# Fitting a nanobody to an ABM domain

How can a nanobody's loops cover exposed hydrocarbon on a protein while satisfying the polar groups beside it? That is the problem posed by this ABM domain-containing protein from Roridomyces roridus, whose largely helical site mixes nonpolar side chains with glutamates. All structures and outcomes here are computed, from predicted complexes evaluated where the chains meet, and none is measured.

Target sequence: MVYVVIANMYANEGADIEQQLRTKLPELARGFLETEKGTLTWIPLQDTKDPRKWTIFERYENETSFAAHATEEIQAFLIPKIDVTKLELRFYNEL

Starting nanobody: QVQLVESGGGLVQAGDSLRLACAASGITFSLYRMGWFRQAPGKEREYIARIIVRDGKAYYADSVKGRYTISRDNAKNTAYLQMNSLKPEDTANYYCAAGYLLIDSPSESHFRYWGQGTQVTVSS

This is the structural model for those sequences.
């Protein structure tokens, strides 16, 4: 069953942080989709009203594919750019 | 190569305390959360506790709240599980696990790396 993850993030303040997210997140998305067979969808989204609010819409072949997806590179990039205490992950089965 | 090595298990009496250690290598420790799980004979593996390495915030399963404390030492890349007031029901193989900080949950499927386990036996 397709495993869906909604990751809601709150970026740290700063135009340089916003620009880094705008540049890097689409690049990461292309890389995941090209190299990870179990990653079906990875779409970074920025809120239309609050530029610090970001969501990643993710779809995987199964929960195991999600568990294998993340790398230290993603963690090292994201952790210093977001308020980790406001990170919210929600998990779904796609019907 | 990532390696998690548990130590500190053994045979103890009911009411005793025991401290387990999990030494991690091959990871950037601050990017992870560390967890402890246990498996009694004939039972499924049970989540016990986890700690967010970066800030030290800890979470516990209800079954061990108040008796167990998870901690870490960043200089040694090591997580600890302090177990107090041990009961025979705590007898199990105890596993250390590491998962990415940004995928924080008590689910064992969200922990990427696992140790081999250390046995804790509590006699009455």
């Amino acid at each position: 069953m397709v495993y869906v993850v909604i990751a809601n993030m709150y970026a740290n303040e700063g135009a340089d942080i916003e620009q880094q997210l705008r540049t890097k997140l689409p690049e990461l998305a292309r890389g995941f989709l090209e190299t990870e067979k179990g990653t079906l969808t990875w779409i970074p989204l920025q809120d239309t009203k609050d530029p610090r609010k970001w969501t990643i819409f993710e779809r995987y072949e199964n929960e195991t594919s999600f568990a294998a997806h993340a790398t230290e590179e993603i963690q090292a990039f994201l952790i210093p750019k977001i308020d980790v205490t406001k990170l919210e992950l929600r998990f779904y089965n796609e019907l | 190569q990532v390696q998690l090595v548990e130590s500190g298990g053994g045979l103890v009496q009911a009411g005793d305390s025991l401290r387990l250690a999990c030494a991690a290598s091959g990871i950037t420790f601050s990017l992870y959360r560390m967890g402890w799980f246990r498996q009694a004979p004939g039972k499924e593996r049970e989540y016990i506790a986890r700690i967010i390495v970066r800030d030290g915030k800890a979470y516990y399963a209800d079954s061990v709240k108040g008796r167990y404390t998870i901690s870490r030492d960043n200089a040694k890349n090591t997580a600890y599980l302090q177990m107090n007031s041990l009961k025979p029901e705590d007898t199990a193989n105890y596993y250390c696990a590491a998962g990415y900080l940004l995928i924080d949950s008590p689910s064992e499927s969200h922990f990427r790396y696992w140790g081999q386990g250390t046995q804790v036996t509590v006699s009455s």

Numbering runs sequentially along each chain, without an antibody scheme. Replacements are always in the binder, and each variant is built from and compared with the best design so far, initially the starting nanobody.

## CDR1 and CDR3 along the helices

Problem. What does L31Y do in CDR1?

Solution. The modelled interface is essentially unchanged, and the replacement is not kept. L31 lies against target E72, Q75, A76 and I79, and tyrosine retains all but E72. Binder Y32 loses its packing against E72, while H110 gains contact with target E63. The ring seems tolerated without adding anything.

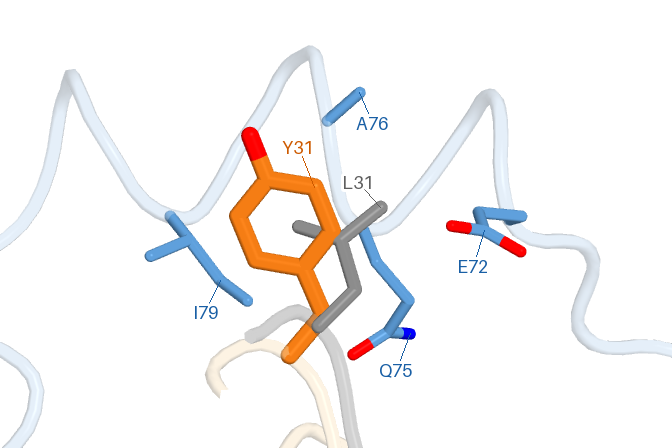
L31Y beside target E72, Q75, A76 and I79, with the old side chain gray, the new one orange and target residues blue. Here and below, any dashes link polar atoms that lie close in one sampled model; the text goes by what most predictions agree on, which may be fewer bonds.

Problem. How does Y32R in CDR1 fare with L102F in CDR3?

Solution. The modelled interface deteriorates sharply, leaving no reliable placement for the binder. Y32 normally hydrogen-bonds to target E72. L102 nestles among target L78, I79, V84 and L87, its backbone hydrogen-bonded to Q75. A rigid ring may fit poorly there, but either replacement could be responsible.

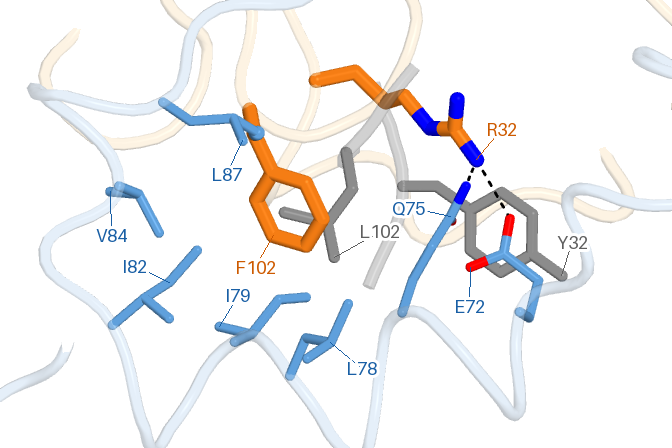
L102F and Y32R near target E72, Q75, L78, I79, V84 and L87.

Problem. What follows from I27N and Y32F in CDR1, plus Y100V in CDR3?

Solution. The trio is predicted to destabilize the complex severely, and its geometry becomes uncertain. Phenylalanine lacks the hydroxyl that Y32 offers target E72, valine is smaller than the Y100 ring spanning A70, T71, E72 and Q75, and asparagine makes position 27 polar. Their effects cannot be separated.

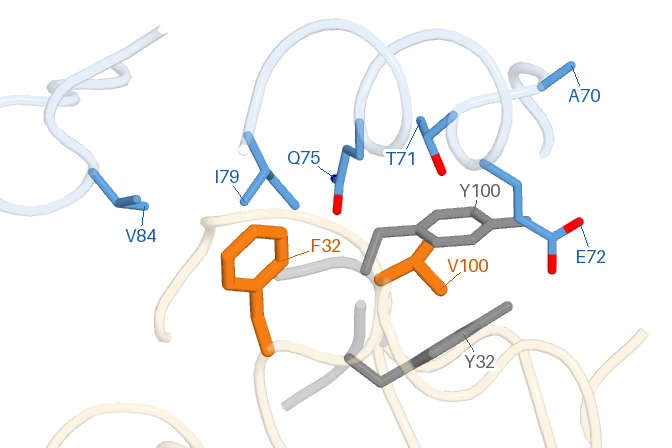
Y100V and Y32F near target A70, T71, E72 and Q75.

Problem. What happens when L31R in CDR1 joins H110D in CDR3?

Solution. The modelled interface deteriorates greatly, with no dependable arrangement emerging. Both replacements put charge where the binder met nonpolar surface: L31 at target A76 and I79, H110 at F66 and F91. Aspartate might also be repelled by nearby target E63.

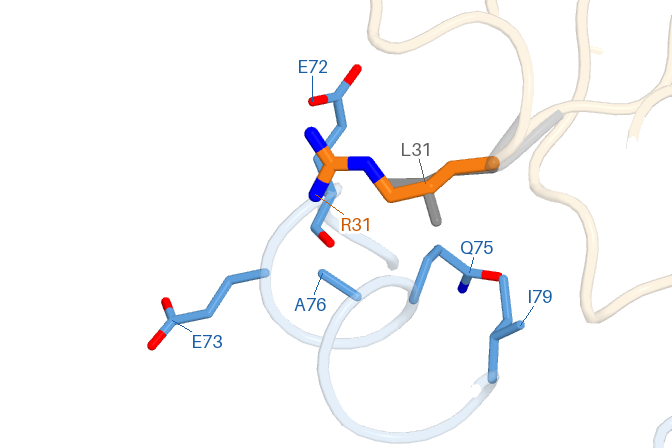
L31R overlaid on the earlier design's pose, near target E72, Q75, A76 and I79.

Problem. How do Y32K, L102T and I103S affect the complex?

Solution. They are predicted to destabilize it greatly, and the binder's position is unresolved. CDR3 residue I103 ordinarily rests on target F66 and L89. Shrinking it and L102 plausibly uncovers hydrophobic surface, although losing the Y32 hydroxyl could matter too.

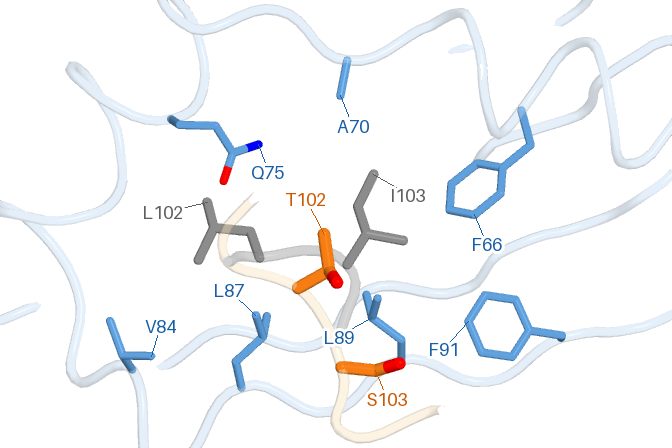
L102T and I103S overlaid on the earlier pose, near target F66, V84, L87 and L89.

Problem. What does I27K do alone in CDR1?

Solution. The modelled interface deteriorates, and the docking becomes uncertain. I27 only grazes target E72, so direct contacts explain little. Isoleucine may instead support the loop that presents binder T28, whose backbone and side chain hydrogen-bond to E72.

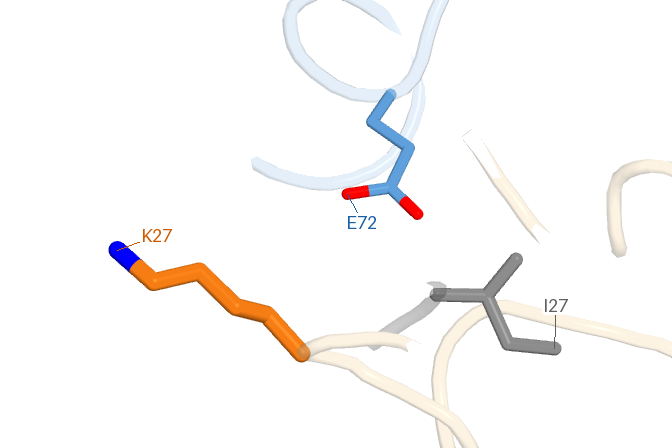
I27K overlaid on the earlier pose, near target E72.

Problem. What comes of combining G26R, Y32S and Y100R?

Solution. A large destabilization is predicted, without a trustworthy structure. G26 in CDR1 has no consistent target contact, while the two tyrosines flank target E72. Added positive charge apparently cannot make up for losing the rings or the glycine's flexibility.

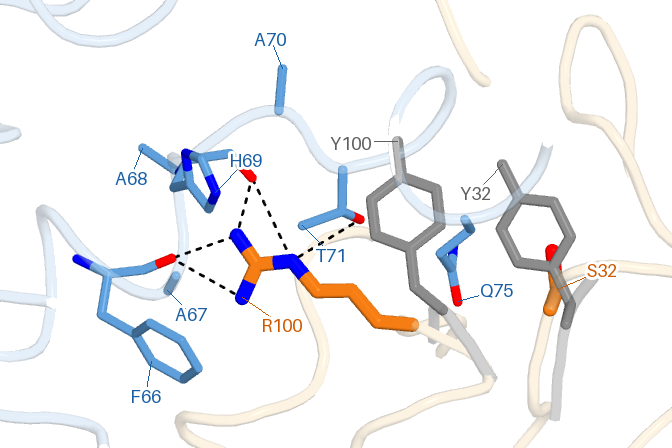
Y100R and Y32S near target A70, T71 and Q75.

## Around target E63 and the hydrophobic patch

Problem. What is the effect of S109Y in CDR3?

Solution. The modelled interface holds about level, so serine stays. Tyrosine still touches target E63 but loses serine's hydrogen bond, while binder H110 gains contact with E63. That bond therefore looks dispensable.

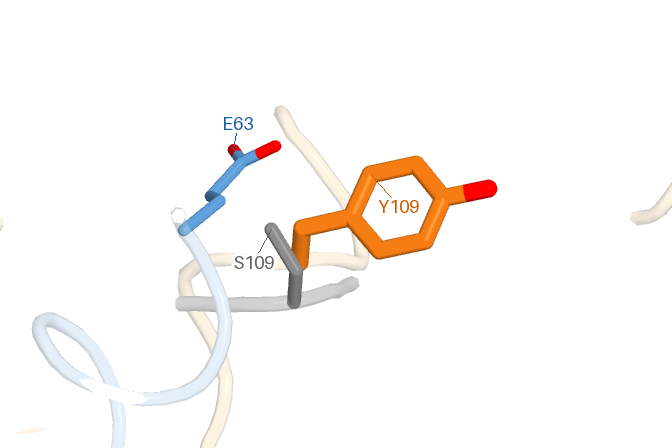
S109Y beside target E63.

Problem. How do L31P, S109N and H110Y fare together?

Solution. The modelled interface deteriorates badly, and the binder finds no clear position. Proline may distort CDR1 where L31 meets the target helix, and tyrosine may crowd the space H110 occupies against target F66 and F91. Neither explanation is tested alone.

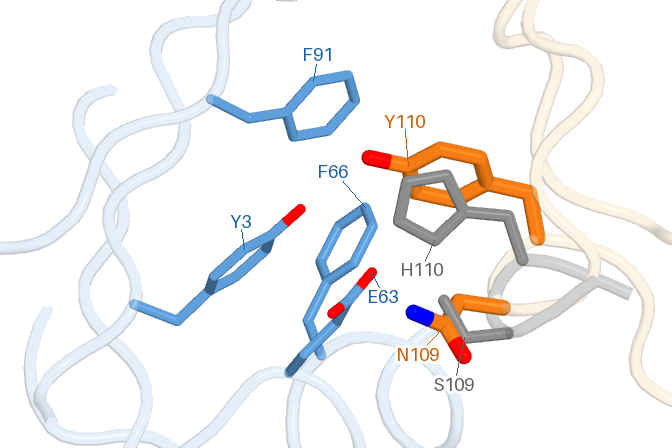
H110Y and S109N overlaid on the earlier pose, near target Y3, E63, F66 and F91.

Problem. What results from G26N, Y32I and L102E?

Solution. This variant is predicted to destabilize the complex strongly, leaving its structure in doubt. Isoleucine cannot reproduce the Y32 hydrogen bond to target E72. Glutamate would bring a carboxylate among target L78, I79 and L87, where shedding its water is probably costly.

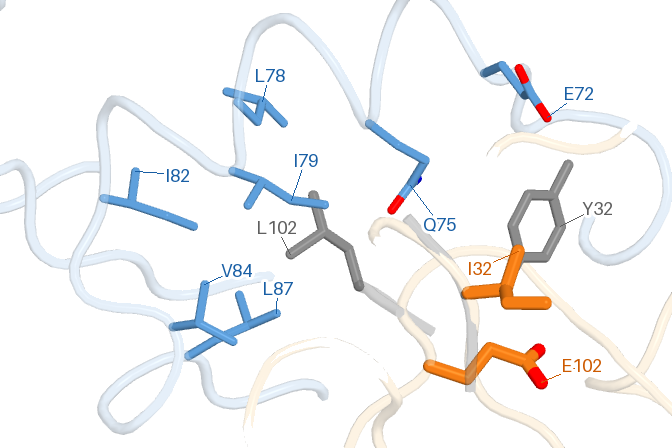
L102E and Y32I overlaid on the earlier pose, near target E72, L78, I79 and L87.

Problem. What do L101Y and S109A do in CDR3?

Solution. The modelled interface improves, making this the best design so far. Y101 meets target I79 and V84 as leucine did, and A109 touches E63 without serine's hydrogen bond. The ring may cover the nonpolar surface better, but the contacts do not explain the gain or single out either replacement.

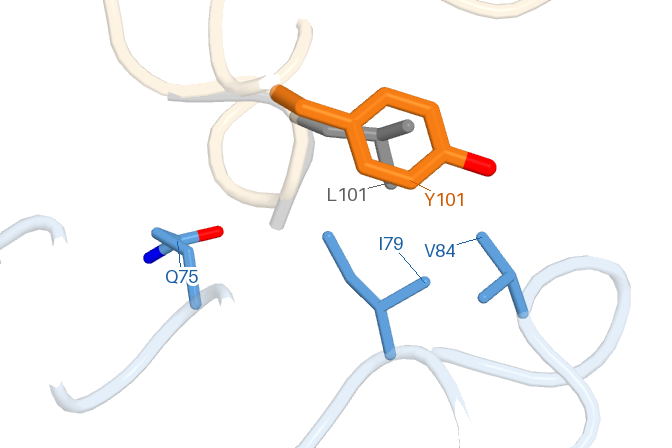
L101Y beside target Q75, I79 and V84.

Problem. How does the design respond to Y32F, Y100M and H110V?

Solution. The modelled interface deteriorates steeply, and no convincing complex emerges. In the best design so far, Y32 hydrogen-bonds to target E72, Y100 to the A70 backbone, and H110 to Y3 and E63. The nonpolar replacements cannot supply these bonds, which may explain the loss.

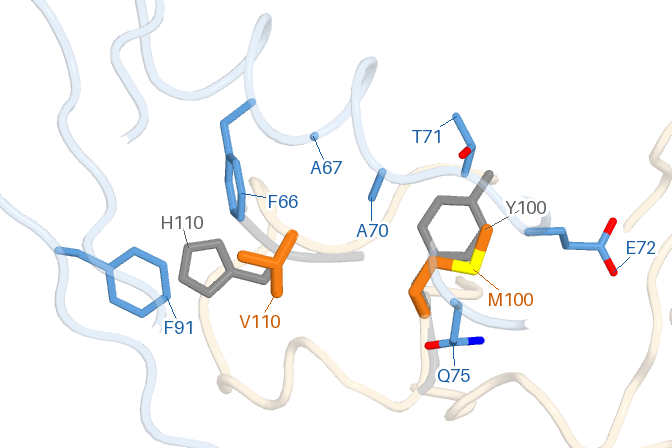
Y100M and H110V near target F66, A70, T71, Q75 and F91.

Problem. What does Y100T do alone?

Solution. It is predicted to destabilize the complex markedly, and the binder's placement becomes unreliable. Threonine is too short to reproduce tyrosine's reach across target A70, T71 and Q75. Its branching near the backbone could also disturb CDR3.

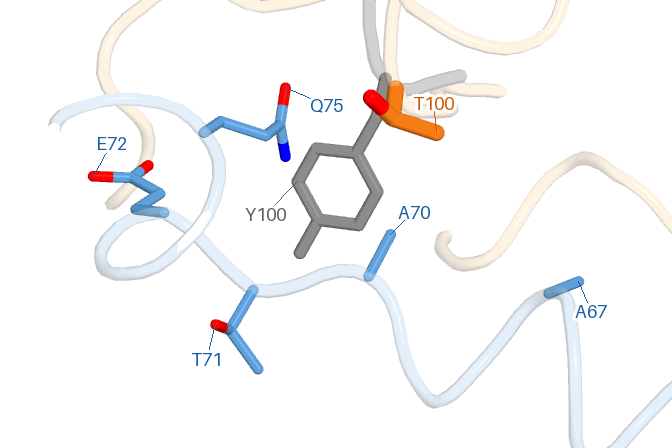
Y100T near target A70, T71, E72 and Q75.

Problem. What is the effect of S107R in CDR3?

Solution. This replacement is predicted to stabilize the complex and is carried forward. Serine hardly reaches target E63, whereas arginine forms a salt bridge with it. With nothing else replaced, the longer reach and complementary charge are the likely cause.

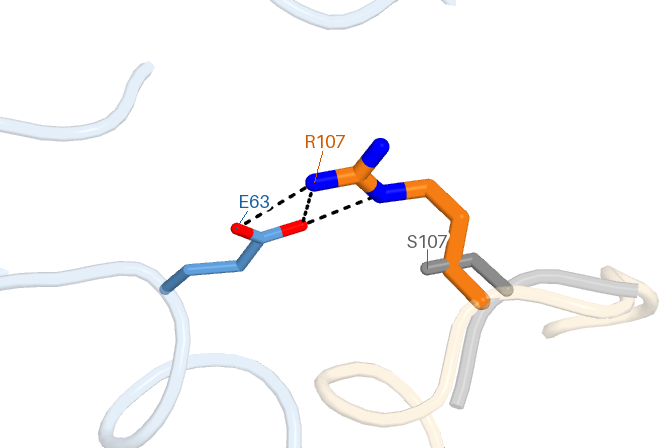
S107R beside target E63.

## The loops around target E72 and Q75

Problem. How does I52K in CDR2 combine with Y100S and I103T?

Solution. The modelled interface improves, and all three enter the best design so far. Position 52 makes no lasting target contact before or after. S100 keeps target Q75 but releases T71, while T103 keeps F66 and adds L89, which I103 no longer reached. Binder L31 gains target A76, and L102 loses V84.

No replacement can take sole credit, but position 100 evidently need not be large. The contrast with Y100T may reflect serine's lack of branching or the accompanying replacements.

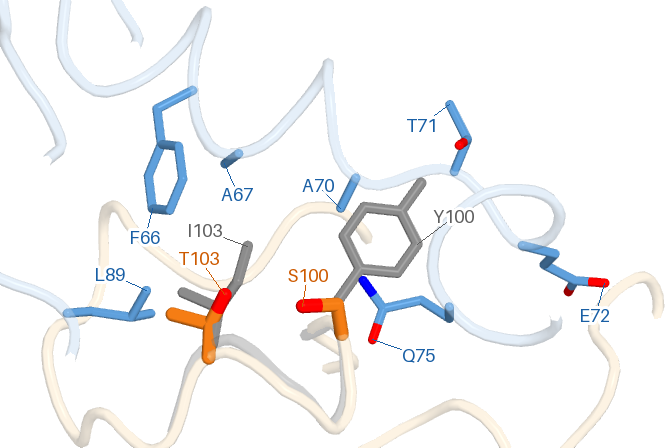
Y100S and I103T near target F66, T71, Q75 and L89.

Problem. What does I27R do in CDR1?

Solution. The modelled interface deteriorates severely. Arginine rests against target E72, which isoleucine only brushed, but binder T28 loses its hydrogen bonds to E72 and S100 loses contact with Q75. Together with I27K, this suggests that isoleucine's support of the loop matters more than a positive charge.

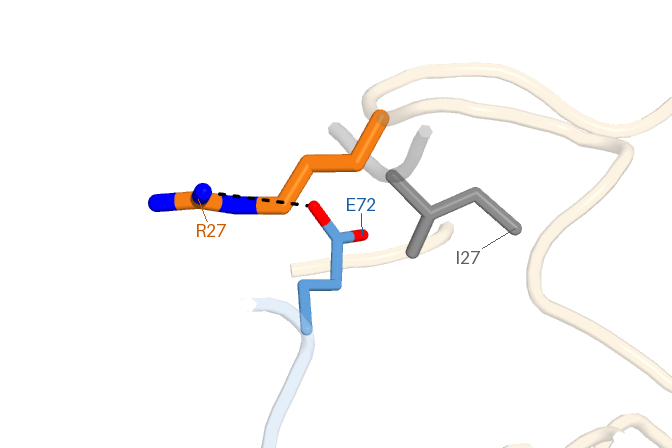
I27R beside target E72.

Problem. What follows from T28V, L31V and L102D?

Solution. A major destabilization is predicted, with no credible docking. V28 lacks the hydroxyl that T28 offers target E72, V31 has less reach toward A76, and D102 would place charge among L78, I79 and L87. Any of these could contribute.

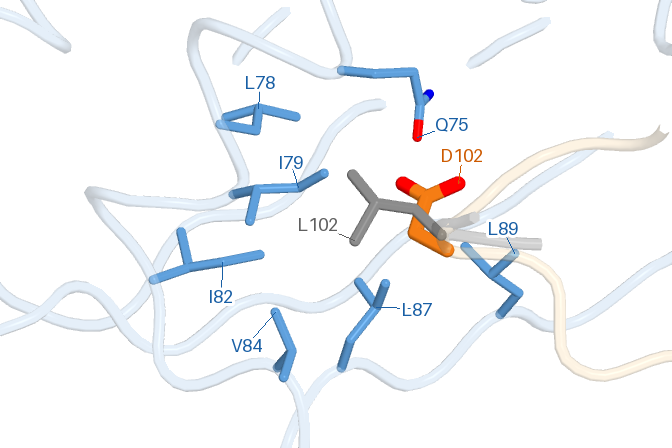
L102D overlaid on the earlier pose, near target Q75, L78, I79 and L87.

Problem. How do Y32F, S100F and Y101I fare?

Solution. The modelled interface deteriorates. F100 spreads over target A70, T71, E72 and Q75, and I101 keeps I79 while adding a backbone hydrogen bond to Q75. Binder L31 gains I79, and K52 and R54 reach V84.

However, F32 loses hold of target E72, as does the T28 backbone, while binder T103 leaves L89 and A109 leaves E63. The new contacts apparently do not repay these losses.

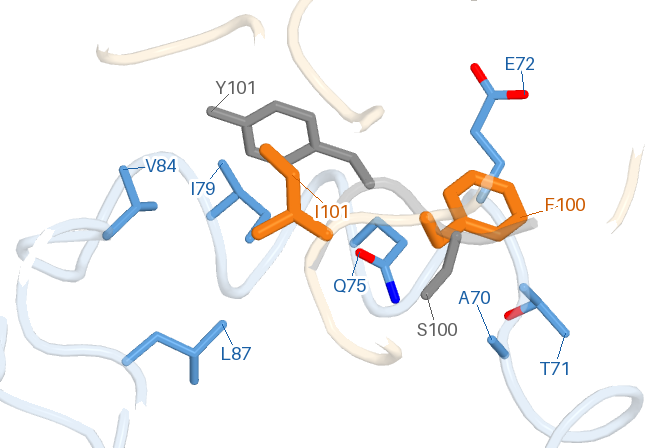
S100F and Y101I near target A70, T71, E72, Q75 and I79.

## What the target asks of a binder

The best design overall carries I52K, Y100S, L101Y, I103T, S107R and S109A. Its modelled interface is much improved over the start and is predicted with confidence.

Final nanobody: QVQLVESGGGLVQAGDSLRLACAASGITFSLYRMGWFRQAPGKEREYIARIKVRDGKAYYADSVKGRYTISRDNAKNTAYLQMNSLKPEDTANYYCAAGSYLTDSPREAHFRYWGQGTQVTVSS

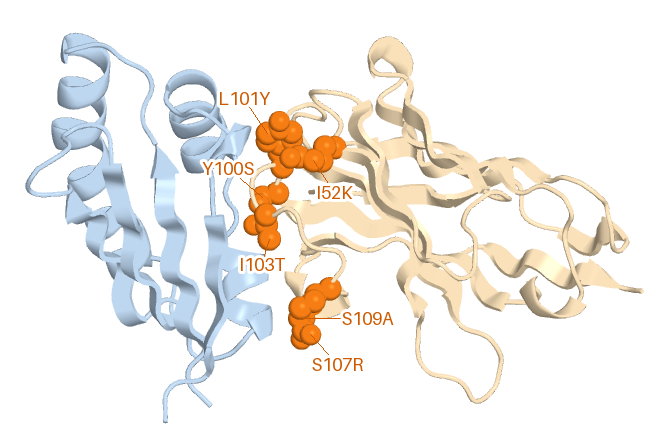
The final complex, with the target pale blue, the binder pale orange and side chains that differ from the start as orange spheres.

The predictions favor hydrogen-bond donors at both acidic ends of the site. Binder T28 and Y32 offer hydroxyls to target E72, probably supported by nonpolar I27. At target E63, R107 supplies a salt bridge and alanine suffices at 109, while H110 hydrogen-bonds to E63 and Y3 and lies against F66 and F91.

Between these ends, they favor nonpolar cover: binder L31 on target A76, Y101 and the R54 side chain on I79, and L102 among L78, I79 and L87 with its backbone bonded to Q75. Small polar S100 and T103 work in combination with K52, and R112 hydrogen-bonds to the target's A68 backbone.

They disfavor lysine or arginine at binder position 27, and threonine at 100 in the design where it is tried. Every variant replacing T28, Y32, L102 or H110 also fares worse, although always with other replacements present, so keeping these residues is a prudent inference rather than a demonstrated requirement.